The target is a type II toxin-antitoxin system MqsR family toxin from Collinsella.

Target sequence: MNRTKLRPTYSLDEAKSLACSGKMIVNGRVRRHLMNQFGYLDIDHFLADLFDYLKPDDFRKSIALDMDGPLHDVYADVYVCRDFECEDWYVKFSIDSEGNAHLNVLSANIDGYIH

Starting antibody Fv, numbered sequentially along each chain: VH: EVQLQQSGPELVKPGASVKMSCKASGYTFTRYGMHWVKQKPGQGLEWIGYIDPSNGETKYNEKFKGKATLTSDKSSSTAYMELSSLTSEDSAVYYCARLGPVSYWGQGTLVTVSA VL: DIVMTQSPATLSVTPGDRVSLSCRASQSVDSNVHWYRQKSHESPRLLIKYASRLMSGIPSRFSGSGSGSDFTLSINSVEPEDVGVYYCQNFLLTSTTFGSGTKLEIK

Co-folded model of the target and the binder:
């Protein structure tokens, strides 16, 4: 079980700013899933809109990315919003502030999607 | 409101070609692929292919390579399909559709190939 | 290529019956299966997306289940307006496959 915090690790406003200014790094599996299974052609635009839609009350938890490894003190924030593009969306991200700040989009999927 | 308006029915002779249109409104045309689907009378749905309106890239069901040609015009938000070397097997209703987390279908274009 | 196999081909029922329509994918497709109903002389209408997610405006008597390769659409009490042909679809942006359909009719 990964360590969990009930307060955000990252500023949502900073995440929104990074998303809308094109400073996102999107996990390849996330990008491929959104394109192939949802049919979105402009993933950066879609994710920028999704981040703009997120509200502070959508926050659910902050979780450690690596329970026992070298990333055990690196957290990702989890948000779940309702009624975006006719679905509820689960979003997980981190912000890397070393050098030029960027938003790492680690998960984005409809909430409750079964693999 | 998303709408896909298709061109009217076509009566054509064997060996000829036909080009039909699908005008999109109510959404940003270049952000979603446009799909085409064939349905012969009393039969099921058969995917023909898709076009990416932003760059003109296409993918075809192997069965329809050489039969169907998909194009689009960004300035008019219109997708086109041309069917060549028509035979009676091409007599069908042809749908355009935007597929994804919601789907939108045109009303269909009836093509009748008759001597 | 993925093949979507639907059964039965035709289902004749009495109003009020509970029915189940089967769709099997030739390989795992996770939950990326969608169900459409097509009434005579109409375009297909999306009923259920991503195996189990009911579209807005579709009656709650409709439900979907399954993941991987076996999928089911259920109607817990069939009504006369439910007649039509039901198609399952595996959607991928660059390769989309429809099943052969199940015709639902009232006895």
């Amino acid at each position: 079980m990964n360590r969990t915090k009930l307060r955000p690790t990252y500023s949502l406003d900073e995440a929104k700013s990074l998303a809308c200014s094109g400073k996102m790094i999107v996990n390849g599996r996330v990008r491929r899933h959104l394109m192939n299974q949802f049919g979105y052609l402009d993933i950066d635009h879609f994710l920028a809109d999704l981040f703009d839609y997120l509200k502070p009350d959508d926050f659910r938890k902050s979780i450690a990315l690596d329970m026992d490894g070298p990333l055990h003190d690196v957290y990702a924030d989890v948000y779940v919003c309702r009624d975006f593009e006719c679905e509820d969306w689960y979003v997980k991200f981190s912000i890397d502030s070393e050098g030029n700040a960027h938003l790492n989009v680690l998960s984005a999927n409809i909430d409750g999607y079964i693999h | 409101e998303v709408q896909l308006q298709q061109s009217g029915p076509e009566l054509v002779k064997p060996g000829a070609s036909v080009k039909m249109s699908c005008k999109a409104s109510g959404y940003t045309f270049t952000r979603y692929g446009m799909h085409w689907v064939k349905q012969k009378p009393g039969q099921g749905l058969e995917w023909i292919g898709y076009i990416d309106p932003s760059n003109g890239e296409t993918k075809y069901n192997e069965k329809f390579k050489g039969k169907a040609t998909l194009t689009s015009d960004k300035s008019s938000s219109t997708a086109y399909m041309e069917l060549s070397s028509l035979t009676s097997e091409d007599s069908a209703v042809y749908y355009c559709a935007r597929l994804g987390p919601v789907s939108y279908w045109g009303q269909g274009t009836l093509v009748t190939v008759s001597a | 290529d993925i093949v979507m196999t639907q059964s039965p081909a035709t289902l004749s029922v009495t109003p009020g019956d509970r029915v189940s329509l089967s769709c099997r994918a030739s390989q795992s497709v996770d939950s990326n299966v969608h169900w459409y109903r097509q009434k005579s002389h109409e375009s297909p209408r999306l009923l259920i997306k991503y195996a189990s997610r009911l579209m807005s405006g579709i009656p709650s008597r409709f439900s979907g289940s399954g993941s991987g390769s076996d999928f089911t659409l259920s109607i817990n009490s069939v009504e006369p307006e439910d007649v039509g042909v039901y198609y399952c679809q595996n959607f991928l942006l660059t390769s989309t496959t429809f099943g052969s359909g199940t015709k639902l009719e009232i006895k």

The structures and binding effects described here, however plausible, are computed predictions rather than measurements.

## Light-chain S31→F

Where does the light-chain S31→F mutant stand relative to the parent, the best design so far? Behind it in predicted binding. In CDR-L1, the serine rests against target Y113 and hydrogen-bonds to the backbone of target I114. Phenylalanine keeps the Y113 contact but has no hydroxyl, and the loss of the hydrogen bond probably explains the setback. The serine stays.

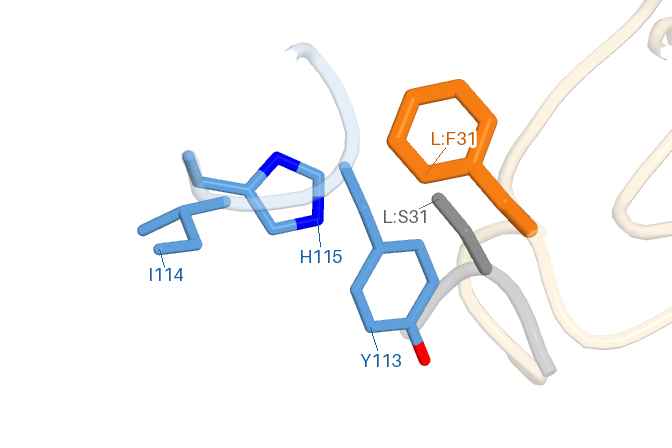
Light-chain S31→F beside target Y113, I114 and H115, with the old side chain gray, the new one orange and target residues blue. Dashes in these pictures mark polar contacts in a single prediction; some don't hold up in repeat predictions, and the text doesn't count them.

## Heavy-chain V102→I

Would heavy-chain V102→I hurt how this antibody sticks to the target? No, the prediction shows no real effect. This CDR-H3 valine lies against target C86, while the slightly longer isoleucine finds no lasting contact. That suggests the C86 contact contributes little. With nothing gained, the parent is unchanged.

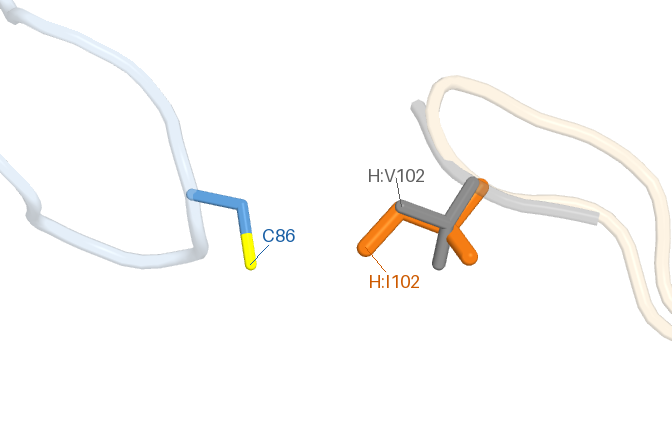
Heavy-chain V102→I with target C86.

## Light-chain L92→Y

How does light-chain L92→Y affect the thermodynamic favorability of binding? It is predicted to fall sharply. The leucine, in CDR-L3, only grazes target N36, yet with tyrosine the antibody can no longer be placed reliably on the target. So faint a contact does not explain so large a loss, though the rigid ring may be hard to accommodate. Leucine is kept.

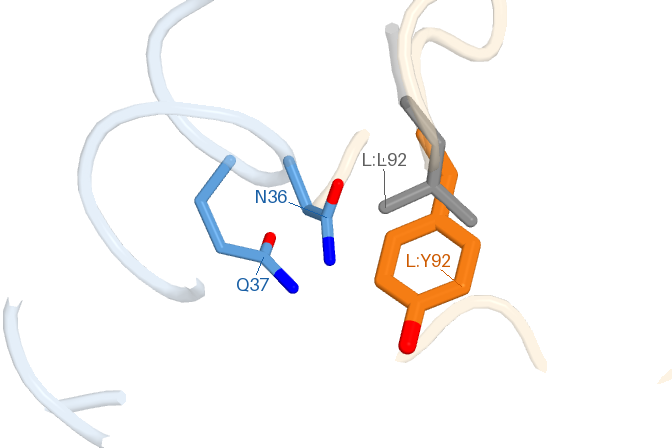
Light-chain L92→Y with target N36 and Q37.

## Light-chain F91→P

Does light-chain F91→P reduce binding to the target? Yes, predicted binding is greatly reduced. This CDR-L3 phenylalanine lies across target Q37, F38 and G39, and the mutant has no dependable binding mode. Proline removes the broad aromatic surface and also restricts the loop's backbone, so either change could be responsible. The mutation is dropped.

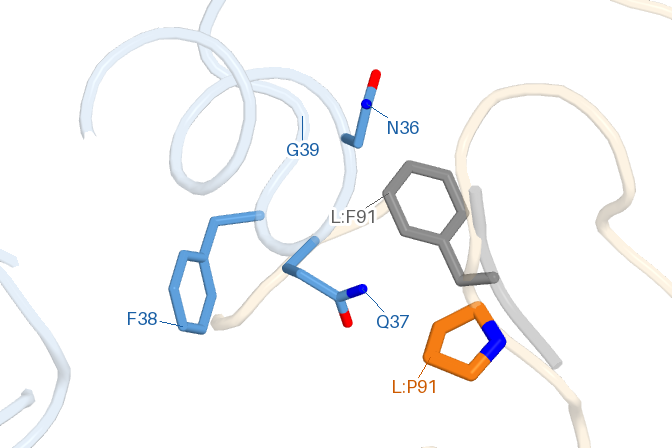
Light-chain F91→P with target N36, Q37, F38 and G39.

## Heavy-chain V102→E

Might the heavy-chain V102→E mutant be expected to bind more poorly? No, it is expected to bind better. Where valine sits against target C86, glutamate only brushes it and shows no new salt bridge or hydrogen bond. The contacts therefore leave the gain unexplained, although it agrees with the hint from isoleucine that packing here is dispensable. This mutant becomes the parent.

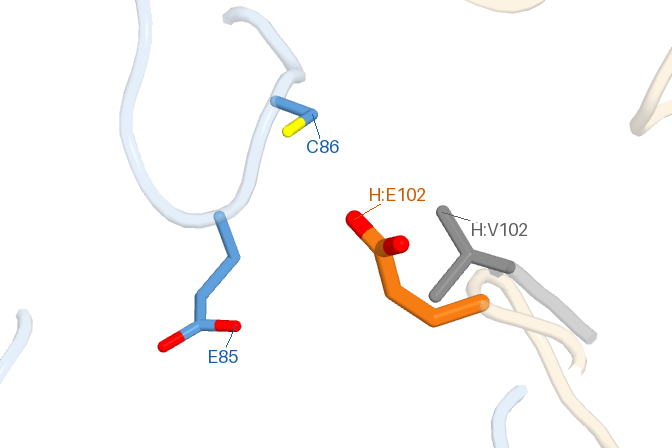
Heavy-chain V102→E with target E85 and C86.

## Heavy-chain R31→H

Is binding preserved, improved or reduced following heavy-chain R31→H? Much reduced, by prediction. The CDR-H1 arginine makes a backbone-to-backbone hydrogen bond with target L41, and it both touches and hydrogen-bonds to target H45. With histidine, the arrangement of the complex becomes uncertain. Histidine could in principle make the same backbone bond, so the likelier loss is arginine's long reach and its hydrogen-bond donors. Arginine remains.

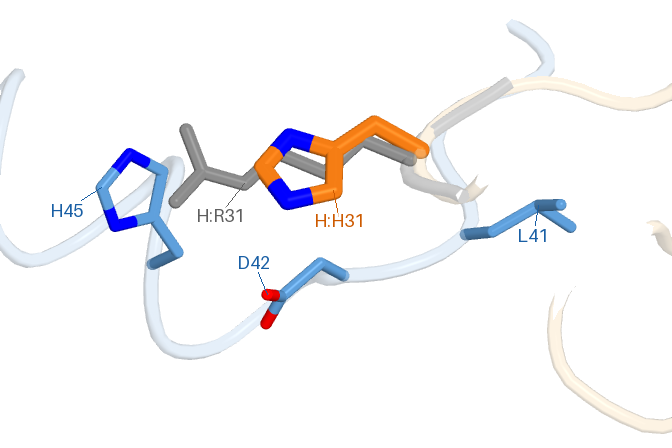
Heavy-chain R31→H with target L41, D42 and H45.

## Light-chain L92→N

Can you tell where the light-chain L92→N mutant stands against the parent? About level in predicted binding. Leucine skims target N36 and Q37, whereas asparagine settles against N36, and light-chain N32 gains a hydrogen bond to the backbone of target Q37. A polar residue of similar size seems to be tolerated, but extra contacts need not make a better design. The mutation is not carried forward.

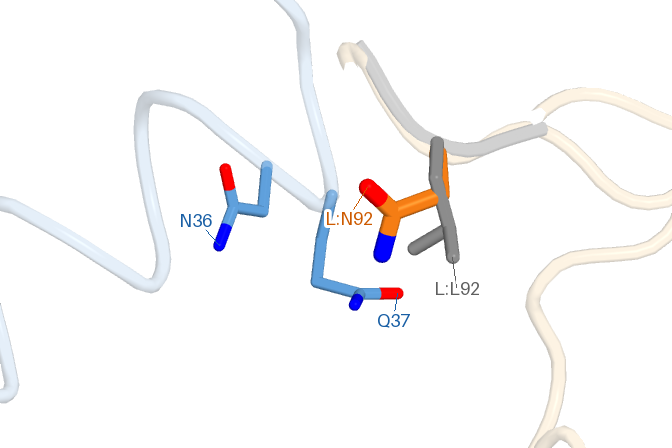
Light-chain L92→N with target N36 and Q37.

## Light-chain N32→V

Would light-chain N32→V weaken the antibody's hold on the target? Yes, it is predicted to hurt badly. This CDR-L1 asparagine lies against target Q37 and hydrogen-bonds to it, and no convincing complex emerges with valine. An amide can both donate and accept hydrogen bonds, while valine's side chain can do neither, so Q37 plausibly loses a polar partner that it needs. The parent keeps asparagine.

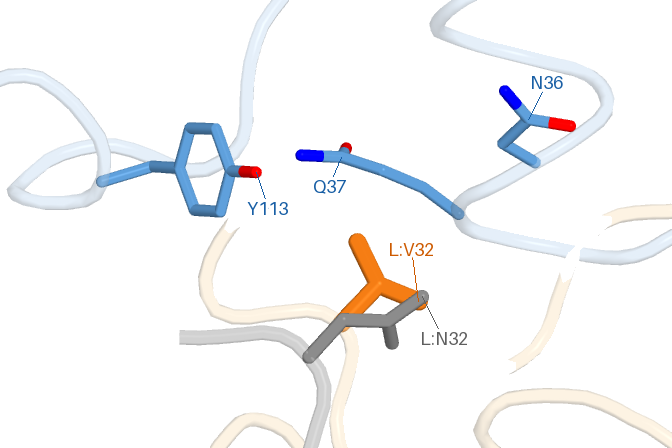
Light-chain N32→V with target N36, Q37 and Y113.

## Heavy-chain P101→L

What happens to the favorability of binding with heavy-chain P101→L? It goes up in the prediction. In the parent, this CDR-H3 proline contacts target F38. Leucine reaches target F38, Y40, E87 and I110, and adds a backbone-to-backbone hydrogen bond with F38.

Unlike proline, leucine has a backbone NH to donate, and its hydrophobic side chain suits this largely nonpolar patch. Both features may contribute. Light-chain S31 also gains a contact with target I114. The new parent carries heavy-chain P101→L + V102→E.

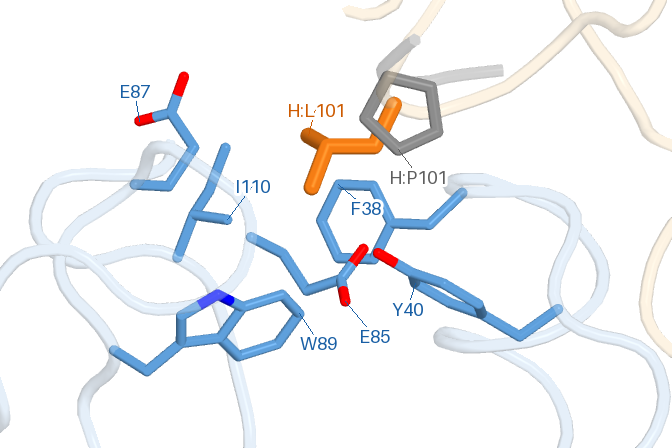
Heavy-chain P101→L with target F38, Y40, E85, E87, W89 and I110.

## Light-chain R53→S

Does light-chain R53→S reduce binding? Yes, the computed loss is large. From CDR-L2, arginine forms a salt bridge with target E87, leans on target I110 and hydrogen-bonds to the backbone of target D111. Serine is short and uncharged, so it presumably cannot replace these interactions, and the mutant's position on the target is left in doubt. Arginine is retained.

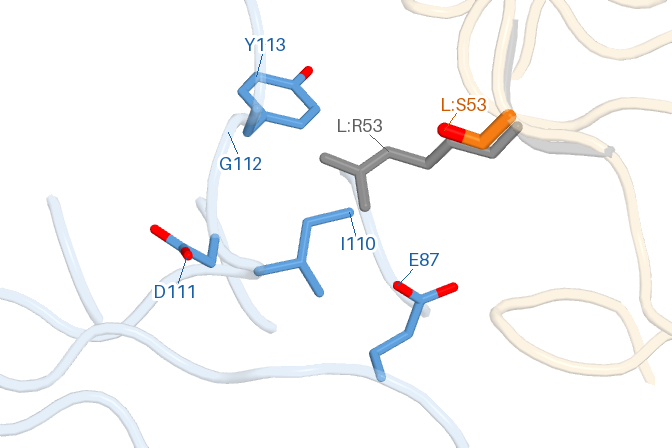
Light-chain R53→S, laid onto the parent's pose, with target E87, I110, D111, G112 and Y113.

## Light-chain Y50→S

Should we expect the light-chain Y50→S mutant to bind more poorly? No, similar binding is expected. The CDR-L2 tyrosine hydrogen-bonds to the backbone of target Q37 and presses against target F38, I110 and Y113. Serine hardly reaches the last two. Heavy-chain L101 also loses its contact with target E87, and light-chain N32 loses a hydrogen bond to target Q37.

The contacts do not explain why all this costs so little, but the ring may carry a penalty that offsets its interactions. The parent stays as it is.

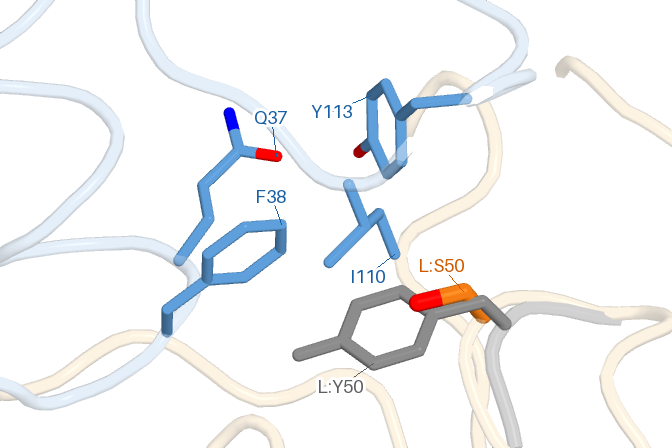
Light-chain Y50→S with target Q37, F38, I110 and Y113.

## Light-chain L92→Y on the current parent

Is binding preserved, improved or reduced when light-chain L92→Y joins heavy-chain P101→L + V102→E? Reduced, the prediction says, though less severely than before. Leucine only skirts target N36 and Q37, while tyrosine contacts N36 and hydrogen-bonds to it. Heavy-chain R31 also picks up a contact with target D42.

However, light-chain S31 loses its hydrogen bonding and packing with target I114. The bulky ring may shift the antibody, buying a local bond at the expense of another loop. Leucine again stays.

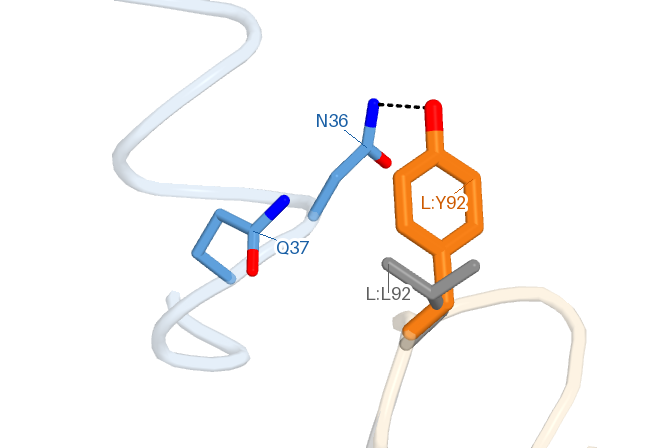
Light-chain L92→Y with target N36 and Q37.

## Heavy-chain D52→I

Where would you place the heavy-chain D52→I mutant relative to the parent? Far behind in predicted binding. The CDR-H2 aspartate sits against target L41, which might seem to invite a hydrophobic replacement, yet isoleucine yields no trustworthy placement. That contact alone does not explain the result. Aspartate may help shape the loop, or the branched isoleucine may fit poorly. The mutation is discarded.

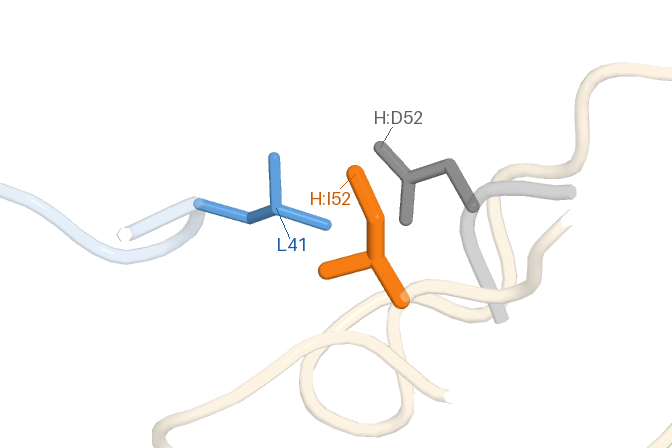
Heavy-chain D52→I with target L41.

## Light-chain Y50→V

Would light-chain Y50→V hurt how the antibody sticks? No, it is actually predicted to help. Valine keeps tyrosine's packing against target I110 and Y113, but gives up target F38 and the hydrogen bond to the backbone of target Q37. Heavy-chain L101 also stops packing against target E87, as does light-chain S31 against target I114.

One reading fits all the residues tried here: tyrosine packs but pays for its bulk, serine sheds both bulk and packing, and valine keeps the useful packing in a compact form. This mutant becomes the parent.

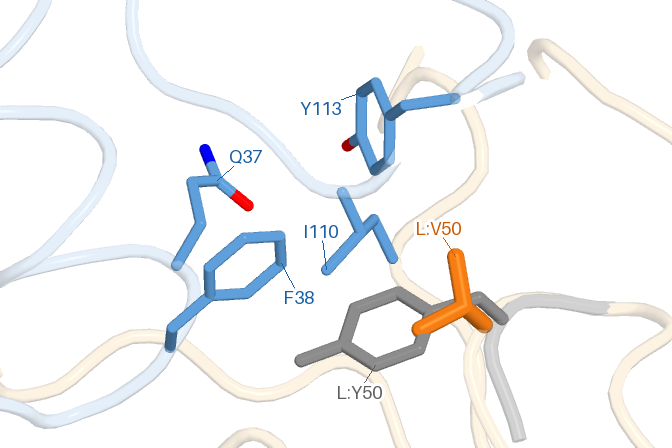
Light-chain Y50→V with target Q37, F38, I110 and Y113.

## Heavy-chain G33→L

How is the favorability of binding affected by heavy-chain G33→L? It is computed to drop steeply. The CDR-H1 glycine makes only glancing contact with target G39 and L41. Leucine does pack against L41, but light-chain L93 loses its own contact with that residue. The added bulk may be intruding on a surface that the light chain already covers. Glycine is kept.

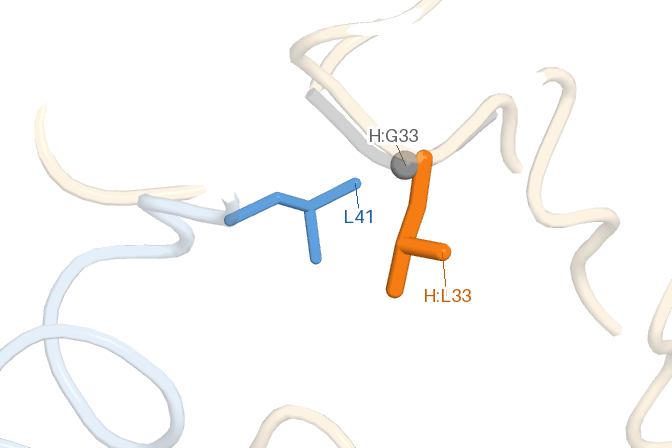
Heavy-chain G33→L with target L41.

## What this target wants

The best design carries heavy-chain P101→L + V102→E and light-chain Y50→V. It is predicted to bind far better than the starting antibody, and its interface is modelled with confidence.

Final sequence: VH: EVQLQQSGPELVKPGASVKMSCKASGYTFTRYGMHWVKQKPGQGLEWIGYIDPSNGETKYNEKFKGKATLTSDKSSSTAYMELSSLTSEDSAVYYCARLGLESYWGQGTLVTVSA VL: DIVMTQSPATLSVTPGDRVSLSCRASQSVDSNVHWYRQKSHESPRLLIKVASRLMSGIPSRFSGSGSGSDFTLSINSVEPEDVGVYYCQNFLLTSTTFGSGTKLEIK

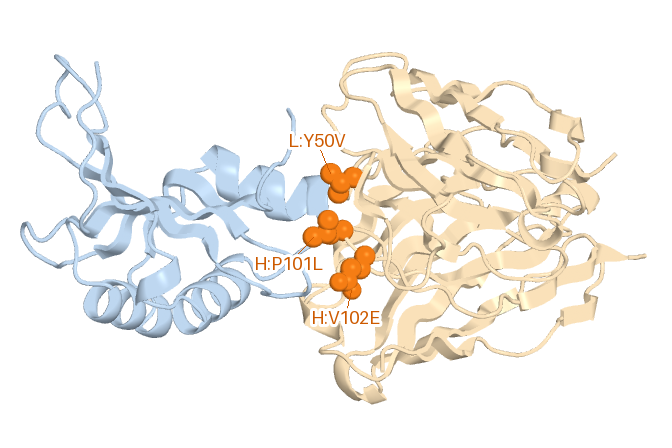
The whole final complex, with the target pale blue, the antibody pale orange and the side chains that differ from the start as orange spheres.

The predictions favor aliphatic side chains against the target patch of F38, I110 and Y113: leucine at heavy-chain 101, with its backbone free to hydrogen-bond, and compact valine at light-chain 50. They also prefer glutamate at heavy-chain 102, for reasons the contacts do not reveal.

Around that patch, they favor keeping the long arginines, heavy-chain R31 for target H45 and light-chain R53 for target E87 and D111. The same holds for the small hydrogen-bonding residues, light-chain S31 for target I114 and light-chain N32 for target Q37, and for the aromatic light-chain F91 across target Q37 to G39.

They argue against tyrosine at light-chain 92, and against replacing heavy-chain G33 or D52 with a bulky hydrophobic residue beside target L41. In these predictions, a new contact is worth having only when the rest of the interface can accommodate it.